Researcher: The target is ribosome-binding factor A from Gammaproteobacteria: MRSRQRLYQRPKHFGRELRVADFIQKELADLLRNKVRDPRINASELSVPEVKVSRDLAYADVYVARFLEHPTPTDPTDETVLDVLQRAAGFFRSELAARHSMRTTPELRFHLDRTEAEARRIEELLAQVRRA

The starting binder is: SRKELIEELKEISRKLLADLEKFLEENPDADPEIRELAERIMKITKKIINAEGETMEEVLENDAEEFKKATREYFRDKREWEKRLNQ

The predicted pose of the binder on its target:
């Protein structure tokens, strides 16, 4: 039952950084799928659950979730994937600027969101402890 | 060993607890259902962190399935809530 929650979740005076955050979230998801060709980046394993844009629009904190169903030793580490994304931040910023006539385009800072992975690992460990 | 598994379980549980606490602190206006799910997960997570011996067996028997259900609902609902914010 979500109707009351929508009404409470629409603050009027923070629309611009929220709209920029929404734009960045959607466009980065597209860019990851369609414009990144680094073999260490597999867009099917990545999502961008959250982007936070500073009030001055100078910075965008991009939270990336990575989920490998069956990780192997040859898979790049989360840290390697983050490093590749951060090194490509200038490329992403240029692509975002080309897609939107913003007066300024925020500088991108990439972060890992590990919360869902933590929960799934706990689930696995609970099962393992129960069987032991 | 079982002891090593329990130690790892508690370590990761402390990480999840901290991340959920941060979410609730940063999102006071989040959907009440999402906040309730986060609190339910945190309650079980605290039980895991503090469980010893017989108490751990009670958590495994009584709370493990609820943890799984609550976390799957939480992340599903959280993604839907986030989509609505961007409309």
């Amino acid at each position: 039952m979500r109707s009351r929650q929508r009404l409470y979740q629409r603050p009027k005076h923070f629309g611009r950084e929220l709209r920029v955050a929404d734009f960045i979230q959607k466009e980065l998801a597209d860019l990851l799928r369609n414009k990144v060709r680094d073999p260490r980046i597999n867009a099917s394993e990545l999502s961008v659950p959250e982007v936070k844009v500073s009030r001055d629009l100078a910075y965008a904190d991009v939270y990336v979730a990575r989920f490998l169903e069956h990780p192997t030793p040859t898979d790049p580490t989360d840290e390697t994937v983050l490093d590749v994304l951060q090194r490509a931040a200038g490329f992403f910023r240029s692509e975002l600027a080309a897609r939107h006539s913003m007066r300024t385009t925020p500088e991108l800072r990439f972060h890992l969101d590990r919360t869902e992975a933590e929960a799934r690992r706990i689930e696995e460990l609970l099962a393992q402890v129960r069987r032991a | 060993s079982r002891k090593e598994l329990i130690e790892e379980l508690k370590e990761i549980s402390r990480k999840l607890l901290a991340d959920l606490e941060k979410f609730l602190e940063e999102n006071p206006d989040a959907d009440p259902e999402i906040r309730e799910l986060a609190e339910r997960i945190m309650k079980i997570t605290k039980k895991i962190i503090n469980a010893e011996g017989e108490t751990m067996e009670e958590v495994l028997e009584n709370d493990a399935e609820e943890f799984k259900k609550a976390t799957r609902e939480y992340f599903r609902d959280k993604r839907e809530w986030e989509k609505r914010l961007n409309q």

Modeller: All structures and binding outcomes here are predictions, with no experimental measurements behind them.

Researcher: Binder D19, in helix 1, touches target T115 and sits near the like-charged E118. Does D19K bring about stronger binding than the starting design's?

Modeller: Yes, stronger binding is predicted. The lysine still touches T115 and forms a salt bridge with E118, probably turning repulsion into attraction. This mutant becomes the reference.

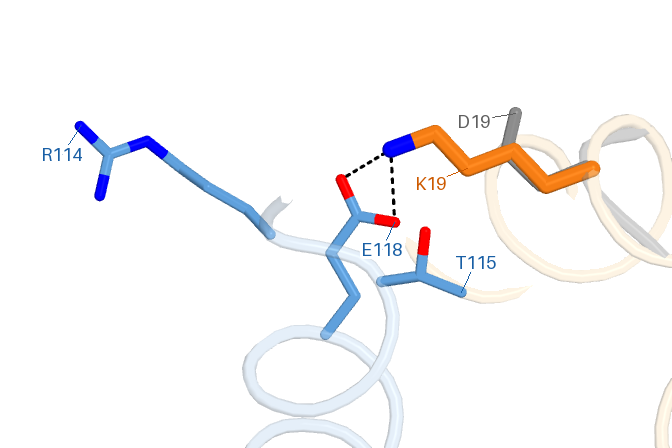
D19K beside target T115 and E118, with the old side chain gray, the new one orange and target residues blue. Dashes in these pictures mark polar contacts in a single prediction; some don't hold up in repeat predictions, and the text doesn't count them.

Researcher: Binder R79, in helix 3, pairs with target E116 and touches target F67. Is binding enhanced by R79Y?

Modeller: No, predicted binding is essentially unaltered. Tyrosine hydrogen-bonds to the target's S44 backbone and lies against its E45, L46, S47 and F67, which may offset the lost salt bridge. The reference stays.

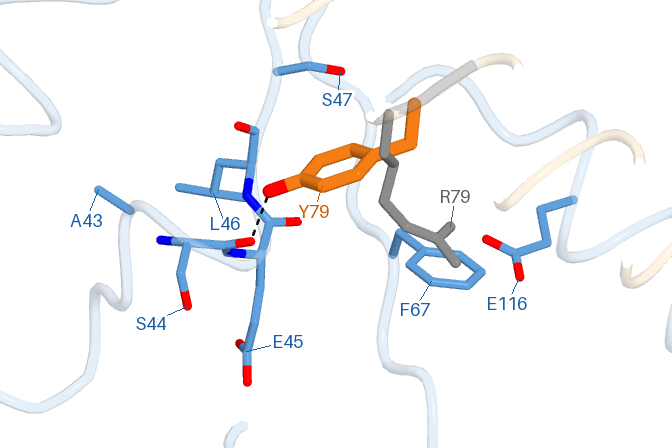
R79Y with target S44 to S47, F67 and E116.

Researcher: Binder F75, in helix 3, rests on target T115, E116 and A119. Does F75V reduce binding?

Modeller: Yes, it reduces predicted binding. Valine touches target F67 and E116 but loses T115 and A119, and the binder shifts. The large ring seems to help seat it, so F75 stays.

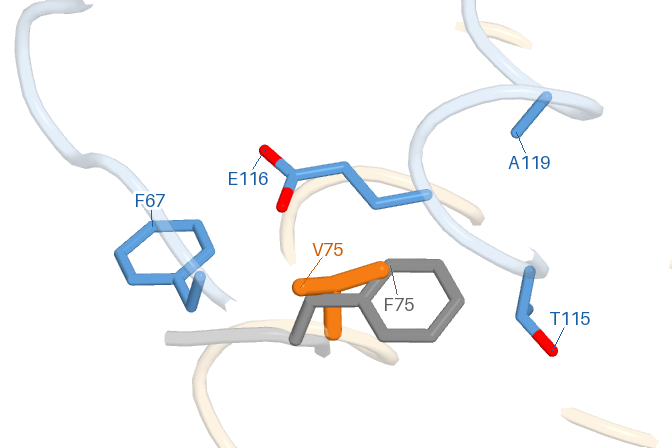
F75V with target F67, T115, E116 and A119.

Researcher: Also in helix 3, binder E61 pairs with target R130, while L85 has no lasting contact. Does combining E61P, F75M and L85F favour or disfavour binding?

Modeller: It disfavours modelled binding and is dropped. Proline touches R130 without a salt bridge, methionine loses target A119, F85 finds no partner, and the binder shifts. Losing the ring at 75 could again matter, as could proline in a helix, but neither is isolated.

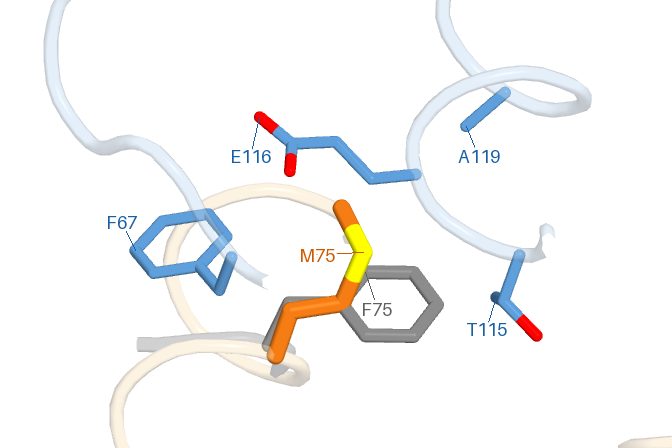
F75M with target F67, T115, E116 and A119.

Researcher: In helix 1, binder L9 meets target I122, L125 and L126, and K15 grazes target E118. Do L9F, K15I and E61P give stronger binding than the reference?

Modeller: No, computed binding weakens, so the reference stands. F9 additionally reaches target V129, while binder R2 and I6 stop packing there. I15 only grazes E118, and P61 forfeits its salt bridge. Crowding by the ring is plausible, but the proline may contribute.

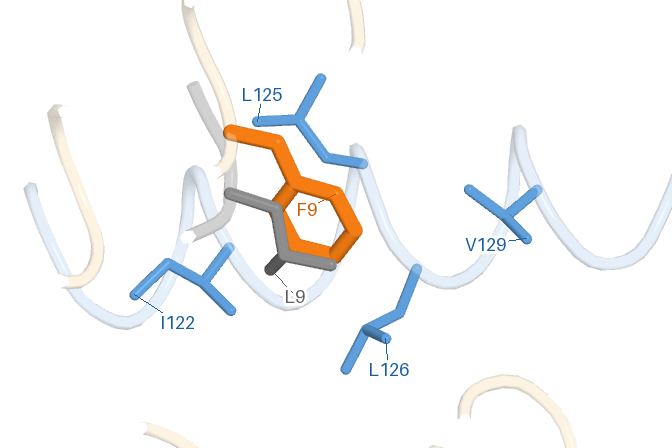
L9F among target I122, L125, L126 and V129.

Researcher: In helix 3, binder A64 touches target L126, and K68 touches target E123. Is binding enhanced by A64D, K68E and R79K together?

Modeller: No, predicted binding is diminished, and none is kept. D64 replaces binder E61 as the partner of target R130, and K79 trades target E116 for the S44 and E45 backbone. E68 sits near the acidic E123. That repulsion, or a charge against the nonpolar L126, may be responsible.

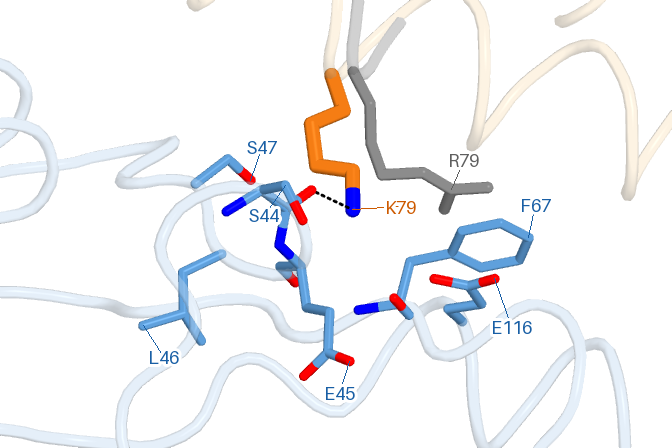
R79K with target S44, E45, F67 and E116.

Researcher: Binder R72, in helix 3, pairs with target E123 and lies against the like-charged R120. Do L9I, K68P and R72K reduce binding?

Modeller: No, modelled binding holds, and the reference stays. I9 loses target I122, P68 still touches E123, and K72 has no stable contact. Relief from R120 might balance the lost salt bridge, though the contacts don't explain why proline is tolerated.

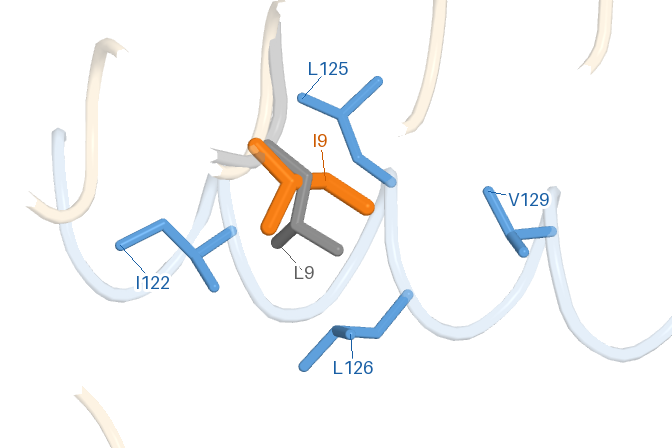
L9I with target I122, L125, L126 and V129.

Researcher: Binder E8, in helix 1, forms a salt bridge with target R121 and touches L125. Comment on whether E8A favours or disfavours binding.

Modeller: It does neither in the predictions, so E8 stays. Alanine keeps the L125 contact without the bridge, suggesting that this charge pair adds little.

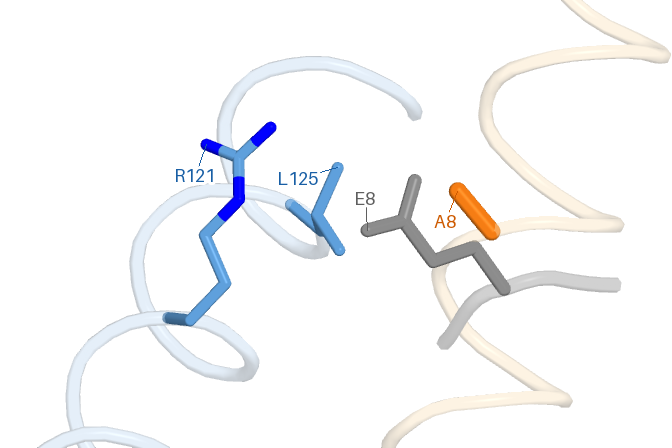
E8A beside target R121 and L125.

Researcher: In helix 1, binder L5 touches target Q128, and I6 touches target V129. Do L5I, I6L and R72A strengthen binding?

Modeller: No, expected binding matches the reference, which stands. I5 spans target L125, Q128 and V129, and L6 keeps V129. The salt bridges to target E123 and R130 disappear, so either they matter little or the added packing compensates.

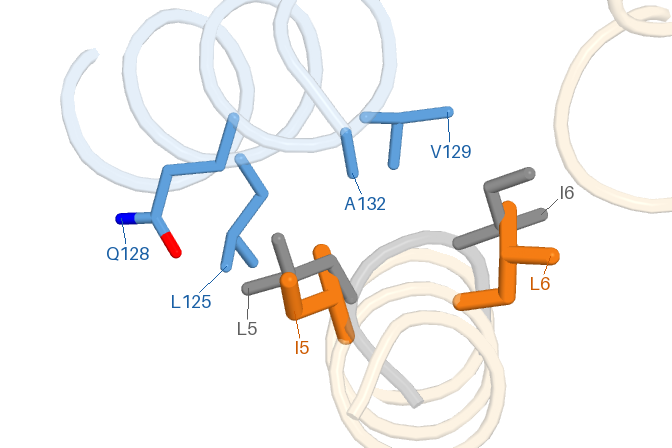
L5I and I6L with target L125, Q128 and V129.

Researcher: Binder L16, in helix 1, touches target A119 and I122, and I48, in helix 2, touches target L126. Binder F67, in helix 3, covers all three plus E123. Is binding enhanced by L16E, I48L and F67L?

Modeller: No, computed binding is diminished, and the mutant is dropped. L48 keeps L126, but E16 brings its charge near target E118, and L67 only skims I122 and L126. Repulsion and thinner hydrophobic packing are both plausible causes.

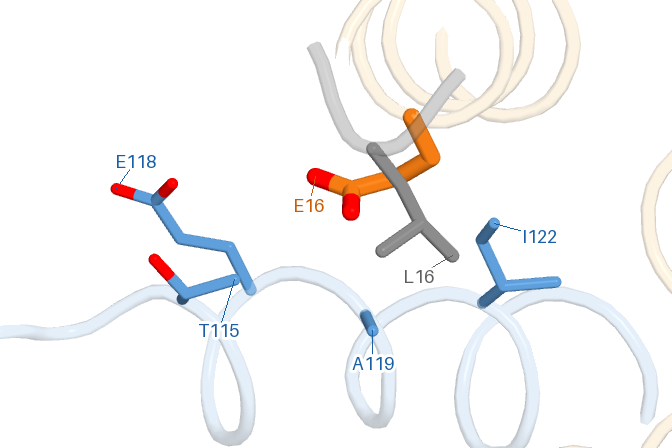
L16E with target E118, A119 and I122.

Researcher: Binder R2, in helix 1, touches target V129 and A132 and hydrogen-bonds to the V129 backbone. Binder E82, in helix 3, bonds to target S47. Do R2K, R79K and E82G reduce binding?

Modeller: Yes, they reduce predicted binding and are discarded. K2 keeps its packing and K79 pairs with target E116, but both hydrogen bonds go. Glycine may also loosen the helix, though no single change can be blamed.

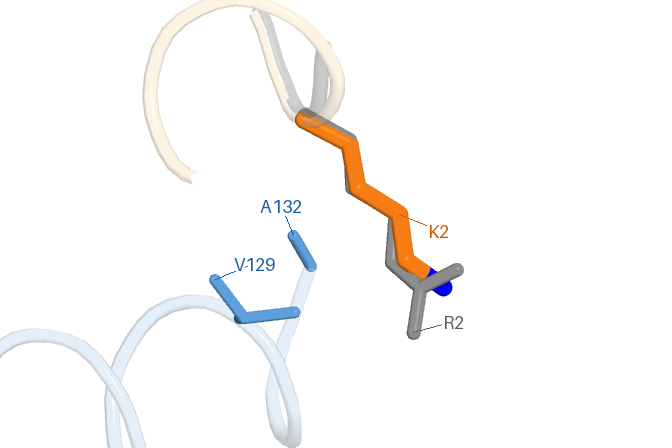
R2K beside target V129 and A132.

Researcher: Binder I34, in helix 2, and A70, in helix 3, lack lasting target contacts. Does combining I34T, F67Y and A70V favour or disfavour binding?

Modeller: Neither, as modelled, so the reference stays. T34 and V70 gain no contacts. Y67 keeps the ring's packing and hydrogen-bonds to the target's A119 backbone, while binder T71 loses target A119 and E123. These effects may cancel.

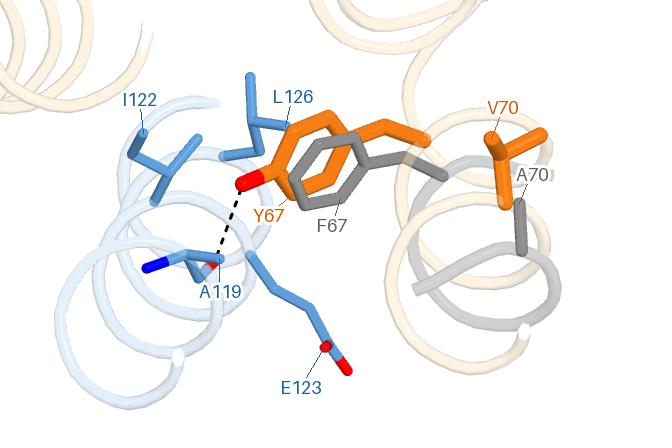
F67Y and A70V with target A119, I122, E123 and L126.

Researcher: Binder K3 and F23, in helix 1, and K46, in helix 2, also lack stable target contacts. Do K3Q, F23Y and K46R bring stronger binding?

Modeller: No, predicted binding matches the reference, presumably because the new side chains don't engage the target either. None is kept.

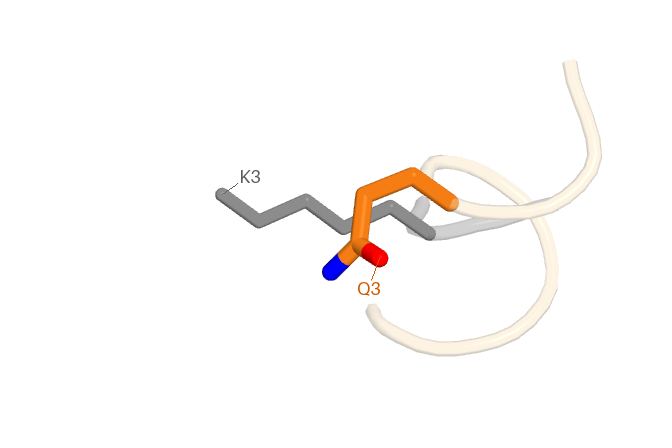
K3Q, with no target residue near enough to draw.

Researcher: Is binding enhanced by R2Q, which replaces the arginine lying against target V129 and A132?

Modeller: No, computed binding is essentially unaltered, and R2 stays. Glutamine keeps the V129 backbone bond and the A132 contact, so a positive charge seems unnecessary here.

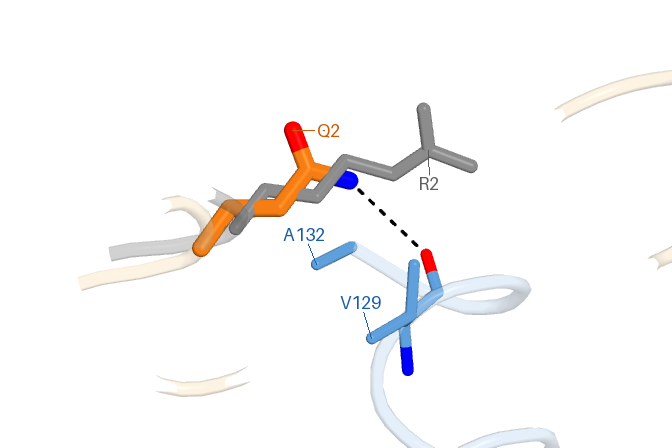
R2Q beside target V129 and A132.

Researcher: Does L9I alone, replacing the leucine against target I122, L125 and L126, reduce binding?

Modeller: No, modelled binding holds, leaving the reference in place. Isoleucine loses I122 but keeps both leucines, and binder L5 gains target V129. A similarly sized aliphatic side chain appears sufficient.

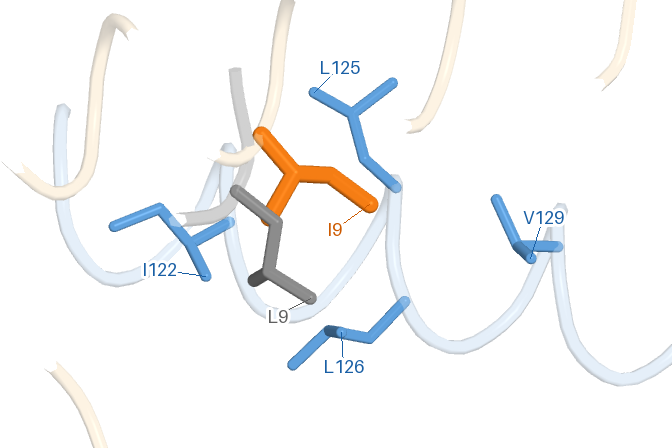
L9I among target I122, L125, L126 and V129.

Researcher: Comment on whether E8S, removing the acid paired with target R121, favours or disfavours binding.

Modeller: It is predicted to do neither and isn't kept. Serine, like alanine, retains only target L125, again suggesting that the salt bridge is dispensable.

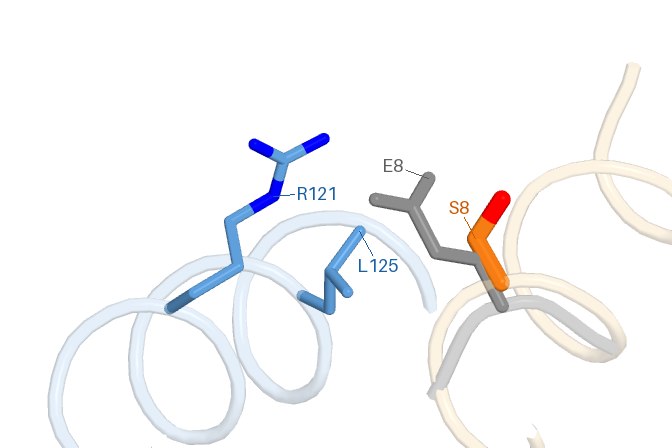
E8S beside target R121 and L125.

Researcher: Binder T45, in helix 2, has no stable contact. In helix 3, T71 touches target A119 and bonds to E123, and R79 still pairs with target E116. Do T45L, T71S and R79H bring stronger binding?

Modeller: Yes, stronger binding is predicted, and this mutant becomes the reference. L45 grazes target I122, and S71 only skims A119 and E123. H79 bonds to the target's S44 backbone and lies against its E45, L46 and F67. Binder F75 and R76 also reach target F67, and R76 pairs with target E69. This broader hold on the target's loops may explain the gain, but R79Y makes similar contacts at 79 without benefit, so histidine alone can't be credited.

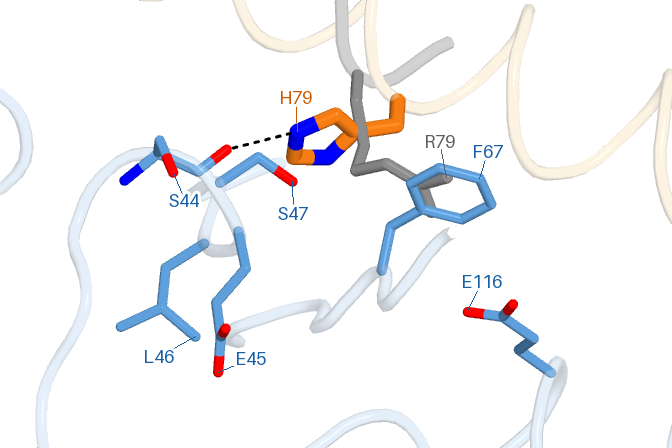
R79H with target S44, E45, L46, F67 and E116.

Researcher: Binder N86, near the end of helix 3, touches target A29 and V48 and bonds to the V48 backbone. Is binding enhanced by N86Q?

Modeller: No, expected binding is essentially unaltered, probably because the longer amide makes the same contacts. N86 stays.

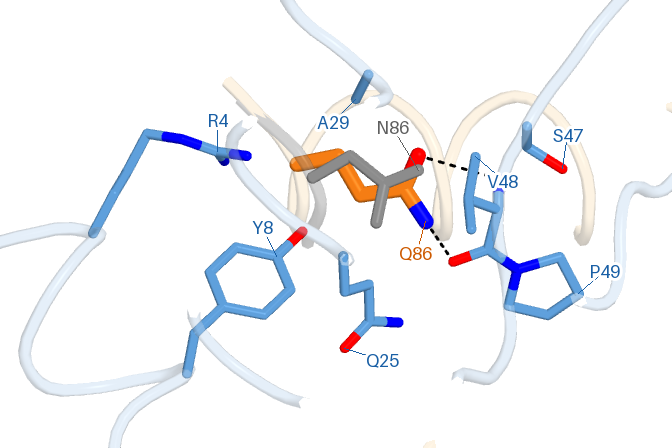
N86Q with target Q25, A29 and V48.

Researcher: Binder I12, in helix 1, touches target E118, R121 and I122, while I41, in helix 2, has no lasting contact. Do I12L, I41T and N86Q reduce binding?

Modeller: No, predicted binding holds, and the reference stays. L12 keeps R121 and I122, while binder K15 picks up E118, perhaps compensating. T41 gains no contact, and Q86 behaves as before.

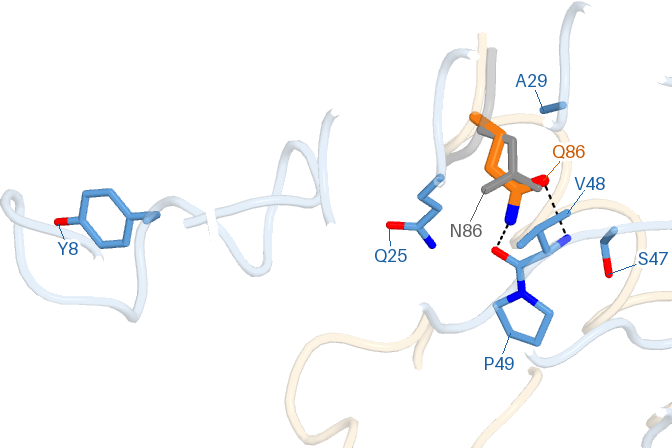
N86Q with target A29, S47, V48 and P49.

Researcher: Which design is best overall?

Modeller: The one carrying D19K, T45L, T71S and R79H, which is predicted to bind far better than the start: SRKELIEELKEISRKLLAKLEKFLEENPDADPEIRELAERIMKILKKIINAEGETMEEVLENDAEEFKKASREYFRDKHEWEKRLNQ

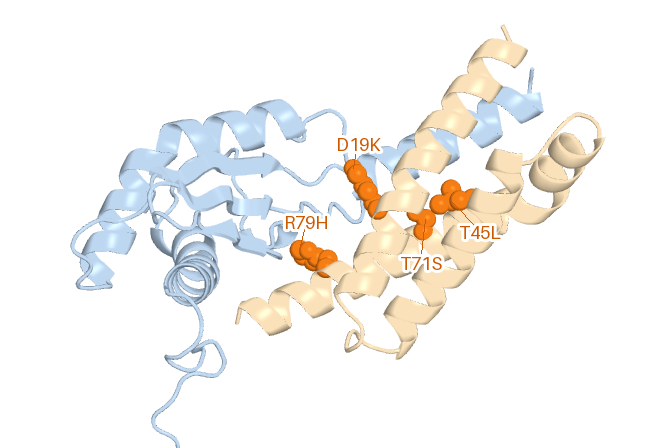
The final complex, with the target pale blue, the binder pale orange and side chains that differ from the start as orange spheres.

Researcher: What does this target want from a binder?

Modeller: The predictions favour hydrophobic cover for the target helix bearing A119, I122, L125, L126 and V129. On the binder, that means aliphatic side chains at 9, 12 and 16 and aromatic rings at 67 and 75, with the clearest evidence for F75. They also favour lysine at 19, opposite target E118. The best design grips the target's loops through R76, H79, E82, K83 and an amide at 86, though histidine's benefit appears only alongside L45 and S71. The charges at binder 2, 8 and 72 seem optional.

The predictions argue against shrinking F75 to valine. Less certainly, since these changes come in groups, they disfavour acids at binder 16, 64 and 68, phenylalanine at 9, proline at 61, leucine at 67, lysine at 79 and glycine at 82.